Mutating an antibody against a plasmid stabilization protein

The target is a plasmid stabilization protein, or possibly one domain of it, from the archaeal order Methanomicrobiales. The site is a lysine-rich surface spanning strands and neighboring helices.

Target sequence: MVECKYKKACIKDLVNVPTTHKDKIAKIIFEDIPESDSIWECGLDITPMKGYPECYRVRVGKYRIGLKISDNIIKFYRIKSREEIYSVFP

Starting antibody Fv: VH: QVQLVQSGAEVKKPGSSVKVSCKASGYTSDDDDVNWVRQAPGQGLEWMGRIDLEEGDTDYNGKFKGRVTITADKSTSTAYMELSSLRSEDTAVYYCAREHFDPPNGTYWGQGTLVTVSS VL: DIVMTQTPLSLPVTPGEPASISCRSSKSLLIFYGITFLYWYLQKPGQSPQLLIYQASKRASGVPDRFSGSGSGTDFTLKISRVEAEDVGVYYCAQGLTVEVTFGGGTKVEIK

Modelled complex:
Amino acid sequence: MVECKYKKACIKDLVNVPTTHKDKIAKIIFEDIPESDSIWECGLDITPMKGYPECYRVRVGKYRIGLKISDNIIKFYRIKSREEIYSVFP
Amino acid sequence: QVQLVQSGAEVKKPGSSVKVSCKASGYTSDDDDVNWVRQAPGQGLEWMGRIDLEEGDTDYNGKFKGRVTITADKSTSTAYMELSSLRSEDTAVYYCAREHFDPPNGTYWGQGTLVTVSS
Amino acid sequence: DIVMTQTPLSLPVTPGEPASISCRSSKSLLIFYGITFLYWYLQKPGQSPQLLIYQASKRASGVPDRFSGSGSGTDFTLKISRVEAEDVGVYYCAQGLTVEVTFGGGTKVEIK
């Protein structure tokens, strides 16, 4: 399965996400992606970040999950609103 | 196999500073935090702080407020903890530890460094 | 700050019998989707600490299945189903939910 790693900043961001989105985002990053054969098969709205190799964002409502994909390892960096993600990720 | 090797024991006078090193050998990754934990003689474990090796971010235990500085040198796979304004109460064994957040397959602790603060 | 309280402080055991150690946090460690940042460590005499349990109930790599963790929220338990002589040492719980990590005061397990 996919190997996942989580930055402390990502966990701090998730704690601060409002409850209405928190559980859905948590399920995506701790269950759906790690238990999949490929992040690309999870049905996620995932887009590469132009100008930043290996960097992607996953859209969940008004939130964005910033992550990097290298080989078979996915590293979760930040979880912020659409307006905030680019100031902190990459 | 990752192995953490710390610098040797030190004897310091009150008011001075100590800088303990923690060098990783074997497979090394910038993905993990390096944590510093101390243990006074006969006492429990006390977390001092951490550094994110990739981003350089640090977090500190507020008890040590401004006395602890944690740094890292990626080129040598070495983290450092500097404790200033030493007091006799700072006599302890100082440990470094690297651990993954999830899944924690690799929690690696250094052998410990005894720092003795005496006049 | 989250305070971690361990009981008992000392636990004399007979080899082959079960042992149980309690850890209570001053605030809930349950965050989201059942994830709990509660850890158990063992420090054997003369050694550095080693991780036994993470996420309250998951065994770290290489840890024997006689060790089990349980609990959620504020109350957590480490059980050893059948104590062996090599299990002696000081057991610490720790929380990693906040920026600051805090350890319990420790439980010394020794053969009586």
């Amino acid at each position: 399965m996919v190997e996942c790693k989580y930055k402390k900043a990502c966990i701090k961001d998730l704690v601060n996400v409002p409850t209405t989105h928190k559980d859905k985002i948590a399920k995506i990053i701790f269950e759906d992606i790690p238990e999949s054969d490929s992040i690309w098969e999870c049905g996620l709205d995932i887009t590469p970040m132009k100008g930043y190799p290996e960097c992607y964002r996953v859209r969940v409502g008004k939130y964005r999950i910033g992550l990097k994909i290298s080989d078979n390892i996915i590293k979760f960096y930040r979880i912020k609103s659409r307006e905030e993600i680019y100031s902190v990720f990459p | 196999q990752v192995q953490l090797v710390q610098s040797g024991a030190e004897v310091k006078k009150p008011g001075s500073s100590v800088k303990v090193s923690c060098k990783a050998s074997g497979y090394t990754s910038d993905d993990d935090d390096v944590n510093w934990v101390r243990q006074a003689p006969g006492q429990g474990l006390e977390w001092m702080g951490r550094i994110d090796l990739e981003e350089g971010d640090t977090d500190y235990n507020g008890k040590f407020k401004g006395r602890v500085t944690i740094t890292a040198d990626k080129s040598t796979s070495t983290a450092y903890m500097e404790l200033s304004s030493l007091r006799s109460e700072d006599t302890a064994v100082y440990y470094c530890a690297r651990e993954h957040f999830d899944p924690p397959n690799g929690t690696y602790w250094g052998q410990g460094t005894l720092v003795t603060v005496s006049s | 700050d989250i305070v971690m309280t361990q009981t008992p402080l000392s636990l004399p055991v007979t080899p082959g019998e079960p042992a149980s150690i309690s850890c209570r946090s001053s605030k809930s460690l349950l965050i989201f989707y059942g994830i709990t940042f509660l850890y158990w460590y063992l420090q054997k005499p003369g050694q550095s600490p080693q991780l036994l349990i993470y996420q309250a109930s998951k065994r770290a790599s290489g840890v024997p299945d006689r060790f089990s963790g349980s609990g959620s929220g504020t109350d957590f338990t480490l059980k050893i189903s059948r104590v062996e002589a090599e299990d002696v040492g000081v057991y610490y719980c720790a929380q990693g939910l906040t920026v600051e990590v805090t350890f319990g005061g420790g439980t010394k397990v020794e053969i009586k």

Every structure and every verdict on binding here comes from computation, not experiment. Numbering is sequential along each chain. Each mutant is built from and compared with the best design so far, the incumbent.

1. What happens with heavy-chain E55T in CDR-H2 and light-chain F32W in CDR-L1? Result: a predicted gain, and this mutant becomes the incumbent. The larger Trp32 keeps phenylalanine's contacts with target Leu14, Lys22, Ala26 and Phe30 and adds Val15. Heavy-chain Glu55 only grazed the target, and Thr55 makes no lasting contact. The pose also shifts, bringing heavy-chain Asp31 and Phe101 against target Tyr77, so neither mutation can be credited alone.

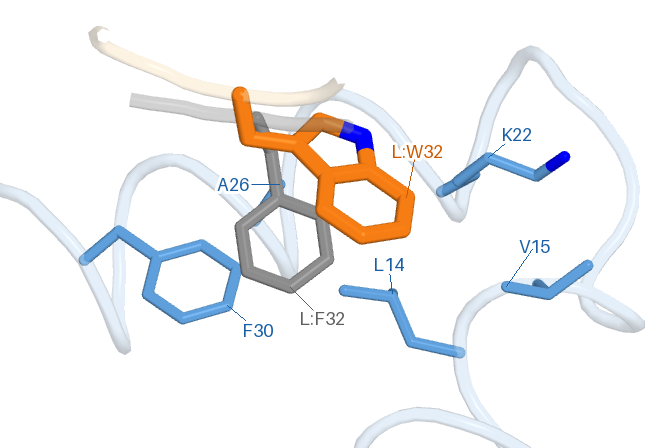
Light-chain F32W near target Leu14, Val15, Lys22, Ala26 and Phe30, with the old side chain gray, the new one orange and target residues blue. Dashes in these pictures mark polar contacts in a single prediction; only those that persist from model to model count as bonds in the text.

2. How does heavy-chain P103R in CDR-H3 fare? Result: predicted stability is about unchanged, and the incumbent stays. Pro103 rested against target Lys5, whereas Arg103 makes a backbone hydrogen bond to it, and heavy-chain Pro104 now meets target Glu3. The exchange appears roughly even.

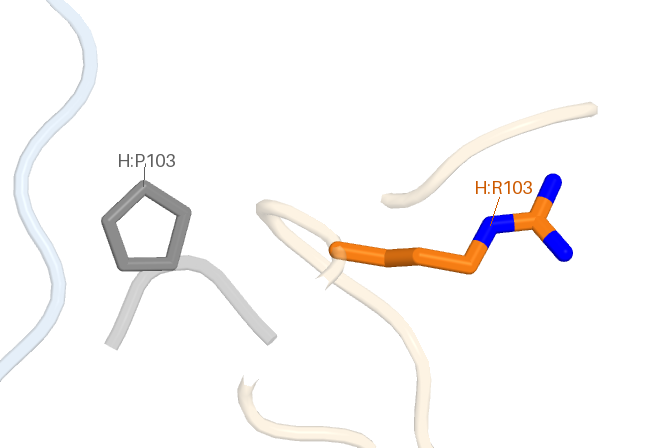
Heavy-chain P103R, with the old binder overlaid on the new pose and no target residue near enough to draw.

3. What about heavy-chain D52V in CDR-H2 with light-chain F37K in CDR-L1? Result: the pair is predicted to destabilize the complex greatly and is dropped. Asp52 formed a salt bridge with target Lys7, and Phe37 lay against target Ile11. The mutant cannot be placed reliably, so its contacts are unknown. Removing a lysine's partner and putting a charge beside a hydrophobic residue could each be costly.

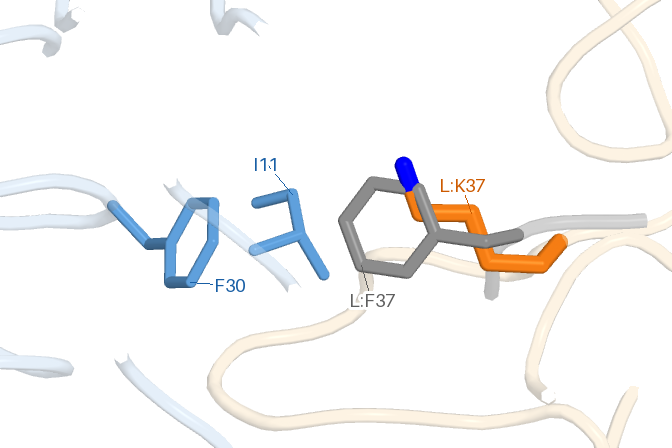
Light-chain F37K with target Ile11 and Phe30.

4. What follows from heavy-chain D31E in CDR-H1, heavy-chain T55Y and light-chain W32Y? Result: together they are predicted to stabilize the complex, and all are carried forward. The longer Glu31 keeps aspartate's contacts with target Lys68 and Tyr77, adding a salt bridge to Lys75 and a backbone hydrogen bond to Lys7. Unlike threonine, Tyr55 reaches target Ala9 and Arg78 and hydrogen-bonds to the Val88 backbone. Tyr32 gives up much of tryptophan's packing but keeps target Ala26 and hydrogen-bonds to Asp23. Their separate contributions are unknown.

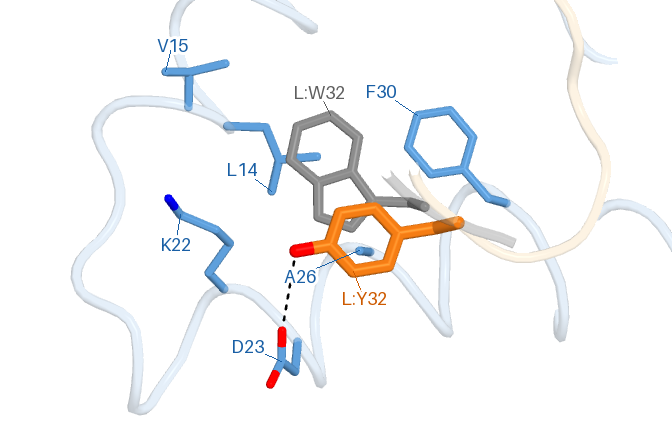
Light-chain W32Y with target Leu14, Val15, Lys22, Asp23, Ala26 and Phe30.

5. What does light-chain F37L do? Result: no appreciable change is predicted, so Phe37 remains. Its ring lay against target Tyr6 and Ile11, while the smaller leucine only brushes Ile11. In a shifted pose, heavy-chain Glu54 takes over from Glu31 at target Lys68, and heavy-chain Asp102 forms a backbone hydrogen bond with target Tyr6. This rearrangement may offset the lost packing.

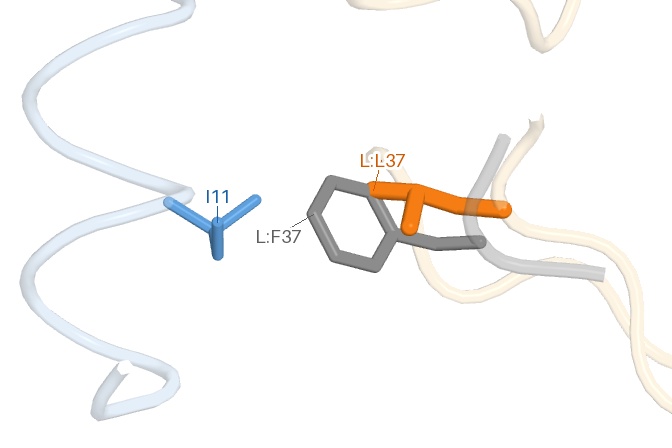
Light-chain F37L beside target Ile11, with the old binder overlaid on the new pose.

6. How does heavy-chain E31D fare alongside light-chain G96S in CDR-L3? Result: a predicted loss, and neither is kept. Asp31 retains target Lys7 and Tyr77 but loses the salt bridges to Lys68 and Lys75. Ser96 hydrogen-bonds to target Lys8, which glycine scarcely met. Elsewhere, heavy-chain Pro103 leaves target Ile73 and heavy-chain Asn105 leaves target Glu3. Either mutation could be responsible.

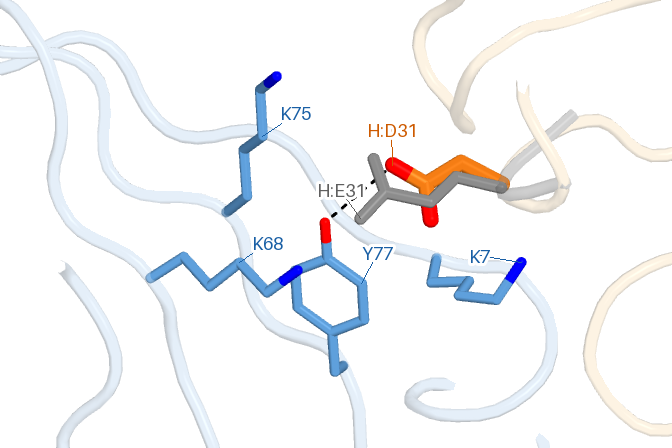
Heavy-chain E31D with target Lys7, Lys68, Lys75 and Tyr77.

7. And heavy-chain E31S alone? Result: the prediction is essentially level, and the incumbent keeps Glu31. Serine preserves only the backbone hydrogen bond to target Lys7, giving up Lys68, Lys75 and Tyr77. Glutamate's side-chain contacts therefore seem dispensable here, and lost salt bridges alone are a poor explanation for mutant 6.

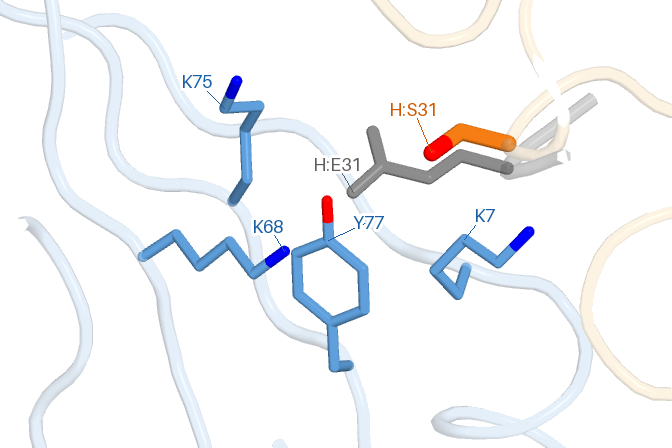
Heavy-chain E31S with target Lys7, Lys68, Lys75 and Tyr77.

8. What comes of heavy-chain F101Y in CDR-H3 with light-chain Y54S in the framework? Result: a large predicted loss rules this mutant out. Phe101 nestled among target Lys5, Tyr6, Lys7, Lys75 and Tyr77, with a backbone hydrogen bond to Lys5. Tyr101 retains only Lys7, perhaps because its hydroxyl does not fit. Ser54 loses tyrosine's faint contact with target Glu3, and heavy-chain Asn105 also releases Glu3. The contacts point toward F101Y, though it is not tested alone.

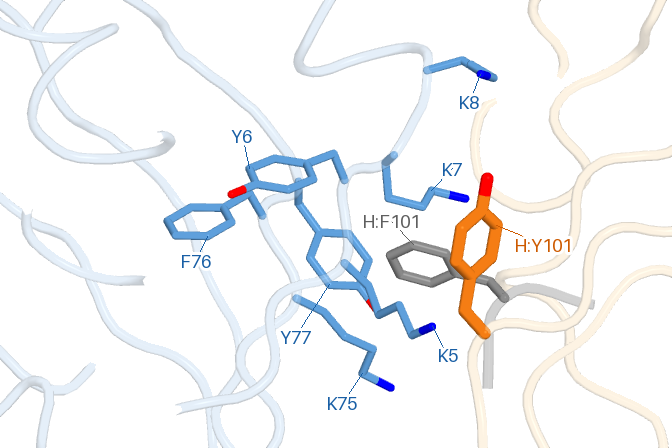
Heavy-chain F101Y among target Lys5, Tyr6, Lys7, Lys75 and Tyr77.

9. What is the effect of heavy-chain D52T? Result: it is predicted to destabilize the complex severely, so Asp52 stays. The salt bridge to target Lys7 gives way to a glancing contact. With only one mutation involved, this suggests that Lys7 needs a carboxylate here, which also fits the outcome with valine in mutant 3.

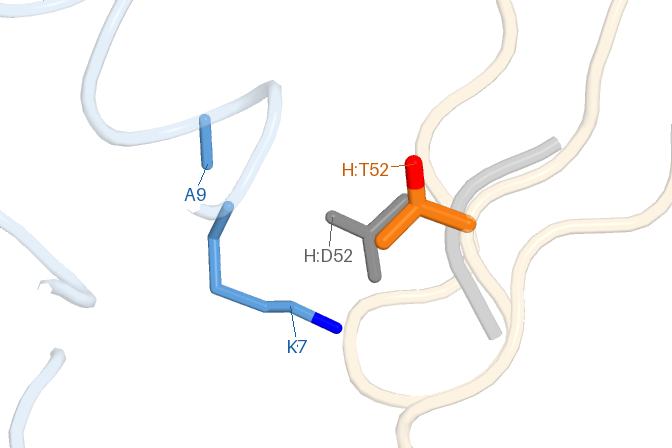
Heavy-chain D52T with target Lys7 and Ala9.

10. What does heavy-chain E54I in CDR-H2 bring? Result: a predicted gain makes it the new incumbent. Glu54 formed a salt bridge with target Lys7, whereas Ile54 packs against both Lys7 and Tyr77. Heavy-chain Asp33 now pairs with Lys7, while light-chain Tyr32 loses its hydrogen bond to target Asp23. Isoleucine probably suits lysine's hydrocarbon stem and the tyrosine ring, with nearby aspartates satisfying the charge.

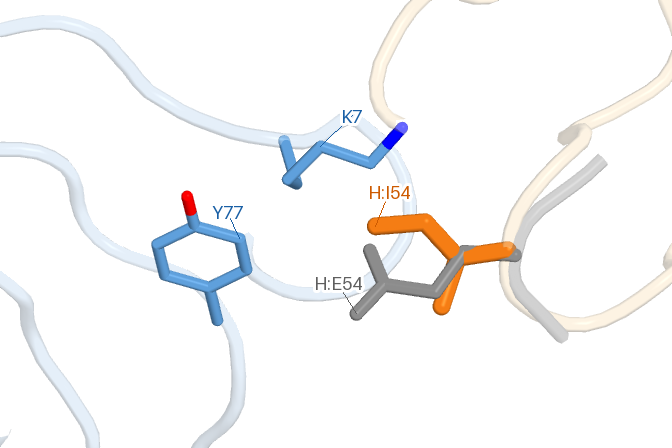
Heavy-chain E54I with target Lys7 and Tyr77.

11. How does heavy-chain D102K in CDR-H3 compare? Result: neither a gain nor a loss is predicted, and Asp102 is retained. Its salt bridge to target Lys75 disappears, and Lys102 merely skims target Lys5 and Lys75. The flexible lysine may keep its charge away from them, and heavy-chain Glu31 still offers Lys75 a partner.

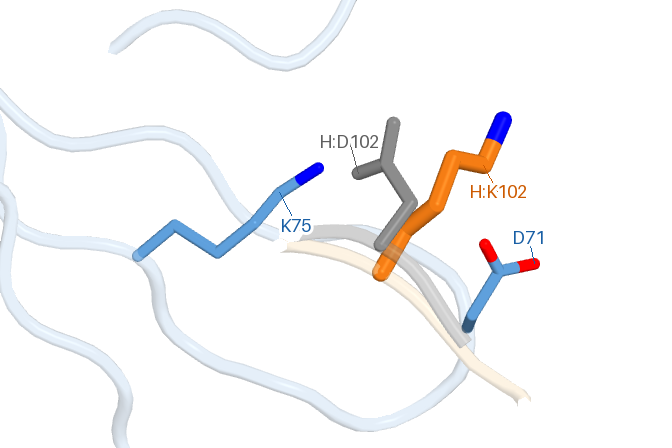
Heavy-chain D102K with target Asp71 and Lys75.

12. What happens with heavy-chain D57W in CDR-H2? Result: it is predicted to destabilize the complex and is set aside. Tryptophan trades a salt bridge to target Lys12 for packing against Val88. The pose shifts, heavy-chain Ile54 loses target Lys7 and Tyr77, and heavy-chain Arg50 comes close to the like charge of Lys12. The new hydrophobic contact apparently cannot repay these costs.

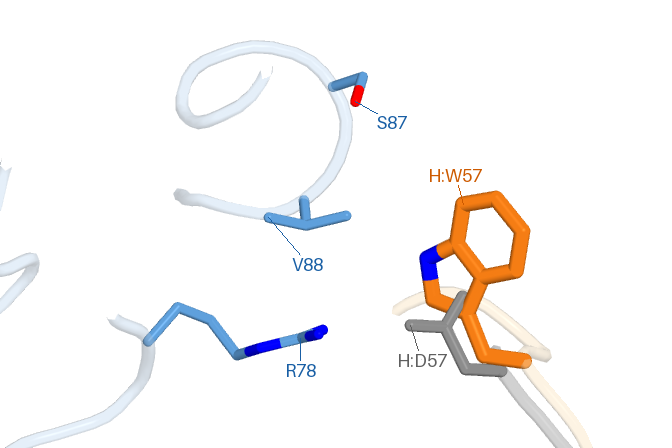
Heavy-chain D57W near target Arg78, Ser87 and Val88, with the old binder overlaid on the new pose.

13. What about heavy-chain H100Y in CDR-H3 with light-chain Y33L in CDR-L1? Result: the incumbent stands, as this is a predicted loss. His100 scarcely reached target Lys5, and Tyr33 lay against target Glu31; neither replacement holds a lasting contact. Heavy-chain Asp59 also stops packing against target Lys12. New contacts from light-chain Ile31 and Tyr32 seem not to compensate, and the mutations cannot be separated.

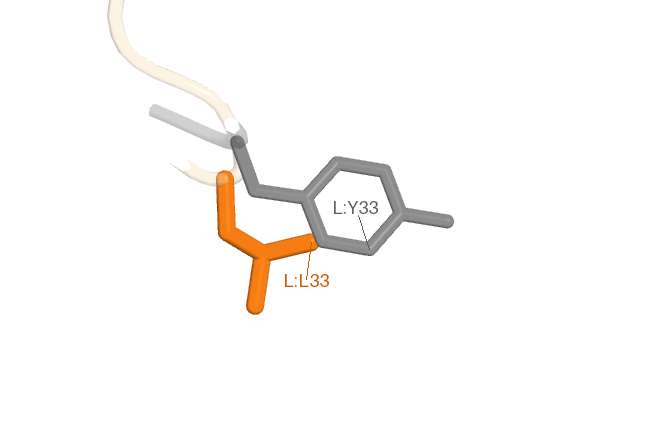
Light-chain Y33L, with the old binder overlaid on the new pose and no target residue near enough to draw.

14. What if heavy-chain I54E and D102K are combined? Result: the pair is predicted to destabilize the complex and is discarded. Glu54 forms salt bridges with target Lys7 and Lys68 and hydrogen-bonds to Tyr77, but heavy-chain Glu31 loses Lys68 and heavy-chain Asp33 loses Lys7. Lys102 lacks aspartate's link to target Lys75. Since D102K alone is neutral, I54E is the likely cause: its carboxylate seems to compete with its neighbors for the same lysines.

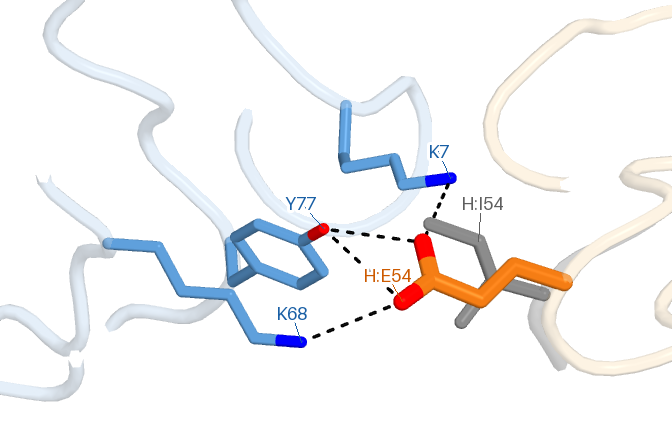
Heavy-chain I54E with target Lys7, Lys68 and Tyr77.

15. How do heavy-chain E31D and Y55V fare together? Result: a predicted loss leaves the incumbent in place. Asp31 keeps target Lys7, Lys68 and Tyr77 but misses Lys75. Val55 touches target Val88 in place of Ala9 and Arg78. Because position 31 tolerates serine, losing the Tyr55 ring is a plausible cause, although aspartate also appears in mutant 6 and may carry its own cost.

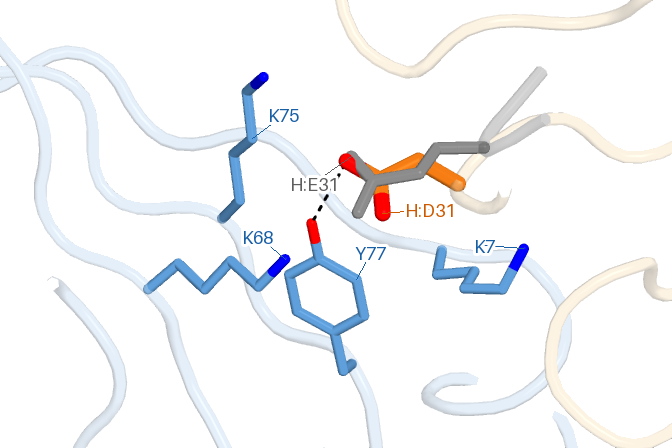
Heavy-chain E31D with target Lys7, Lys68, Lys75 and Tyr77.

The best design is mutant 10, which differs from the start by heavy-chain D31E, E54I and E55Y and light-chain F32Y. It shows a large predicted gain over the start, with moderate confidence in the modelled interface.

Final sequence: VH: QVQLVQSGAEVKKPGSSVKVSCKASGYTSDEDDVNWVRQAPGQGLEWMGRIDLIYGDTDYNGKFKGRVTITADKSTSTAYMELSSLRSEDTAVYYCAREHFDPPNGTYWGQGTLVTVSS VL: DIVMTQTPLSLPVTPGEPASISCRSSKSLLIYYGITFLYWYLQKPGQSPQLLIYQASKRASGVPDRFSGSGSGTDFTLKISRVEAEDVGVYYCAQGLTVEVTFGGGTKVEIK

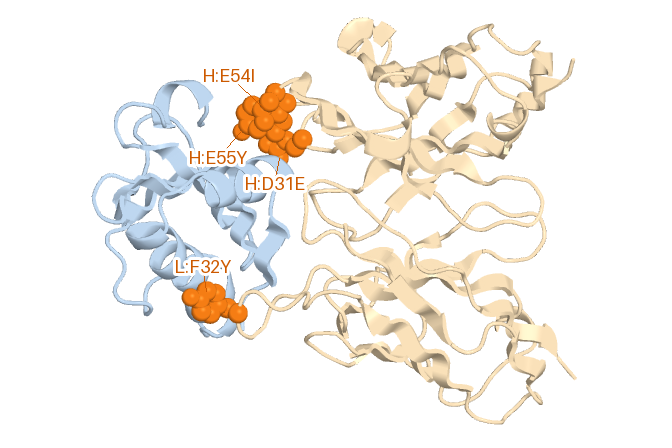
The final complex, with the target pale blue, the binder pale orange and side chains that differ from the start as orange spheres.

The predictions favor a binder that pairs selected lysines with carboxylates and covers the surface beside them with nonpolar side chains. On the heavy chain, the clearest preferences are Asp52 for target Lys7, hydrophobic Ile54 against Lys7 and Tyr77, and Asp57 for Lys12. Evidence from combined mutations also favors heavy-chain Phe101 among target Lys5, Tyr6 and Tyr77, heavy-chain Tyr55 over Ala9 and Arg78, and light-chain aromatics at 32 and 33 facing the helix bearing Ala26 and Glu31. Heavy-chain 31, 102 and 103 and light-chain 37 each tolerate some change. The predictions discourage removing the charge at heavy-chain 52, crowding another acid in at 54, or placing a bulky ring at 57.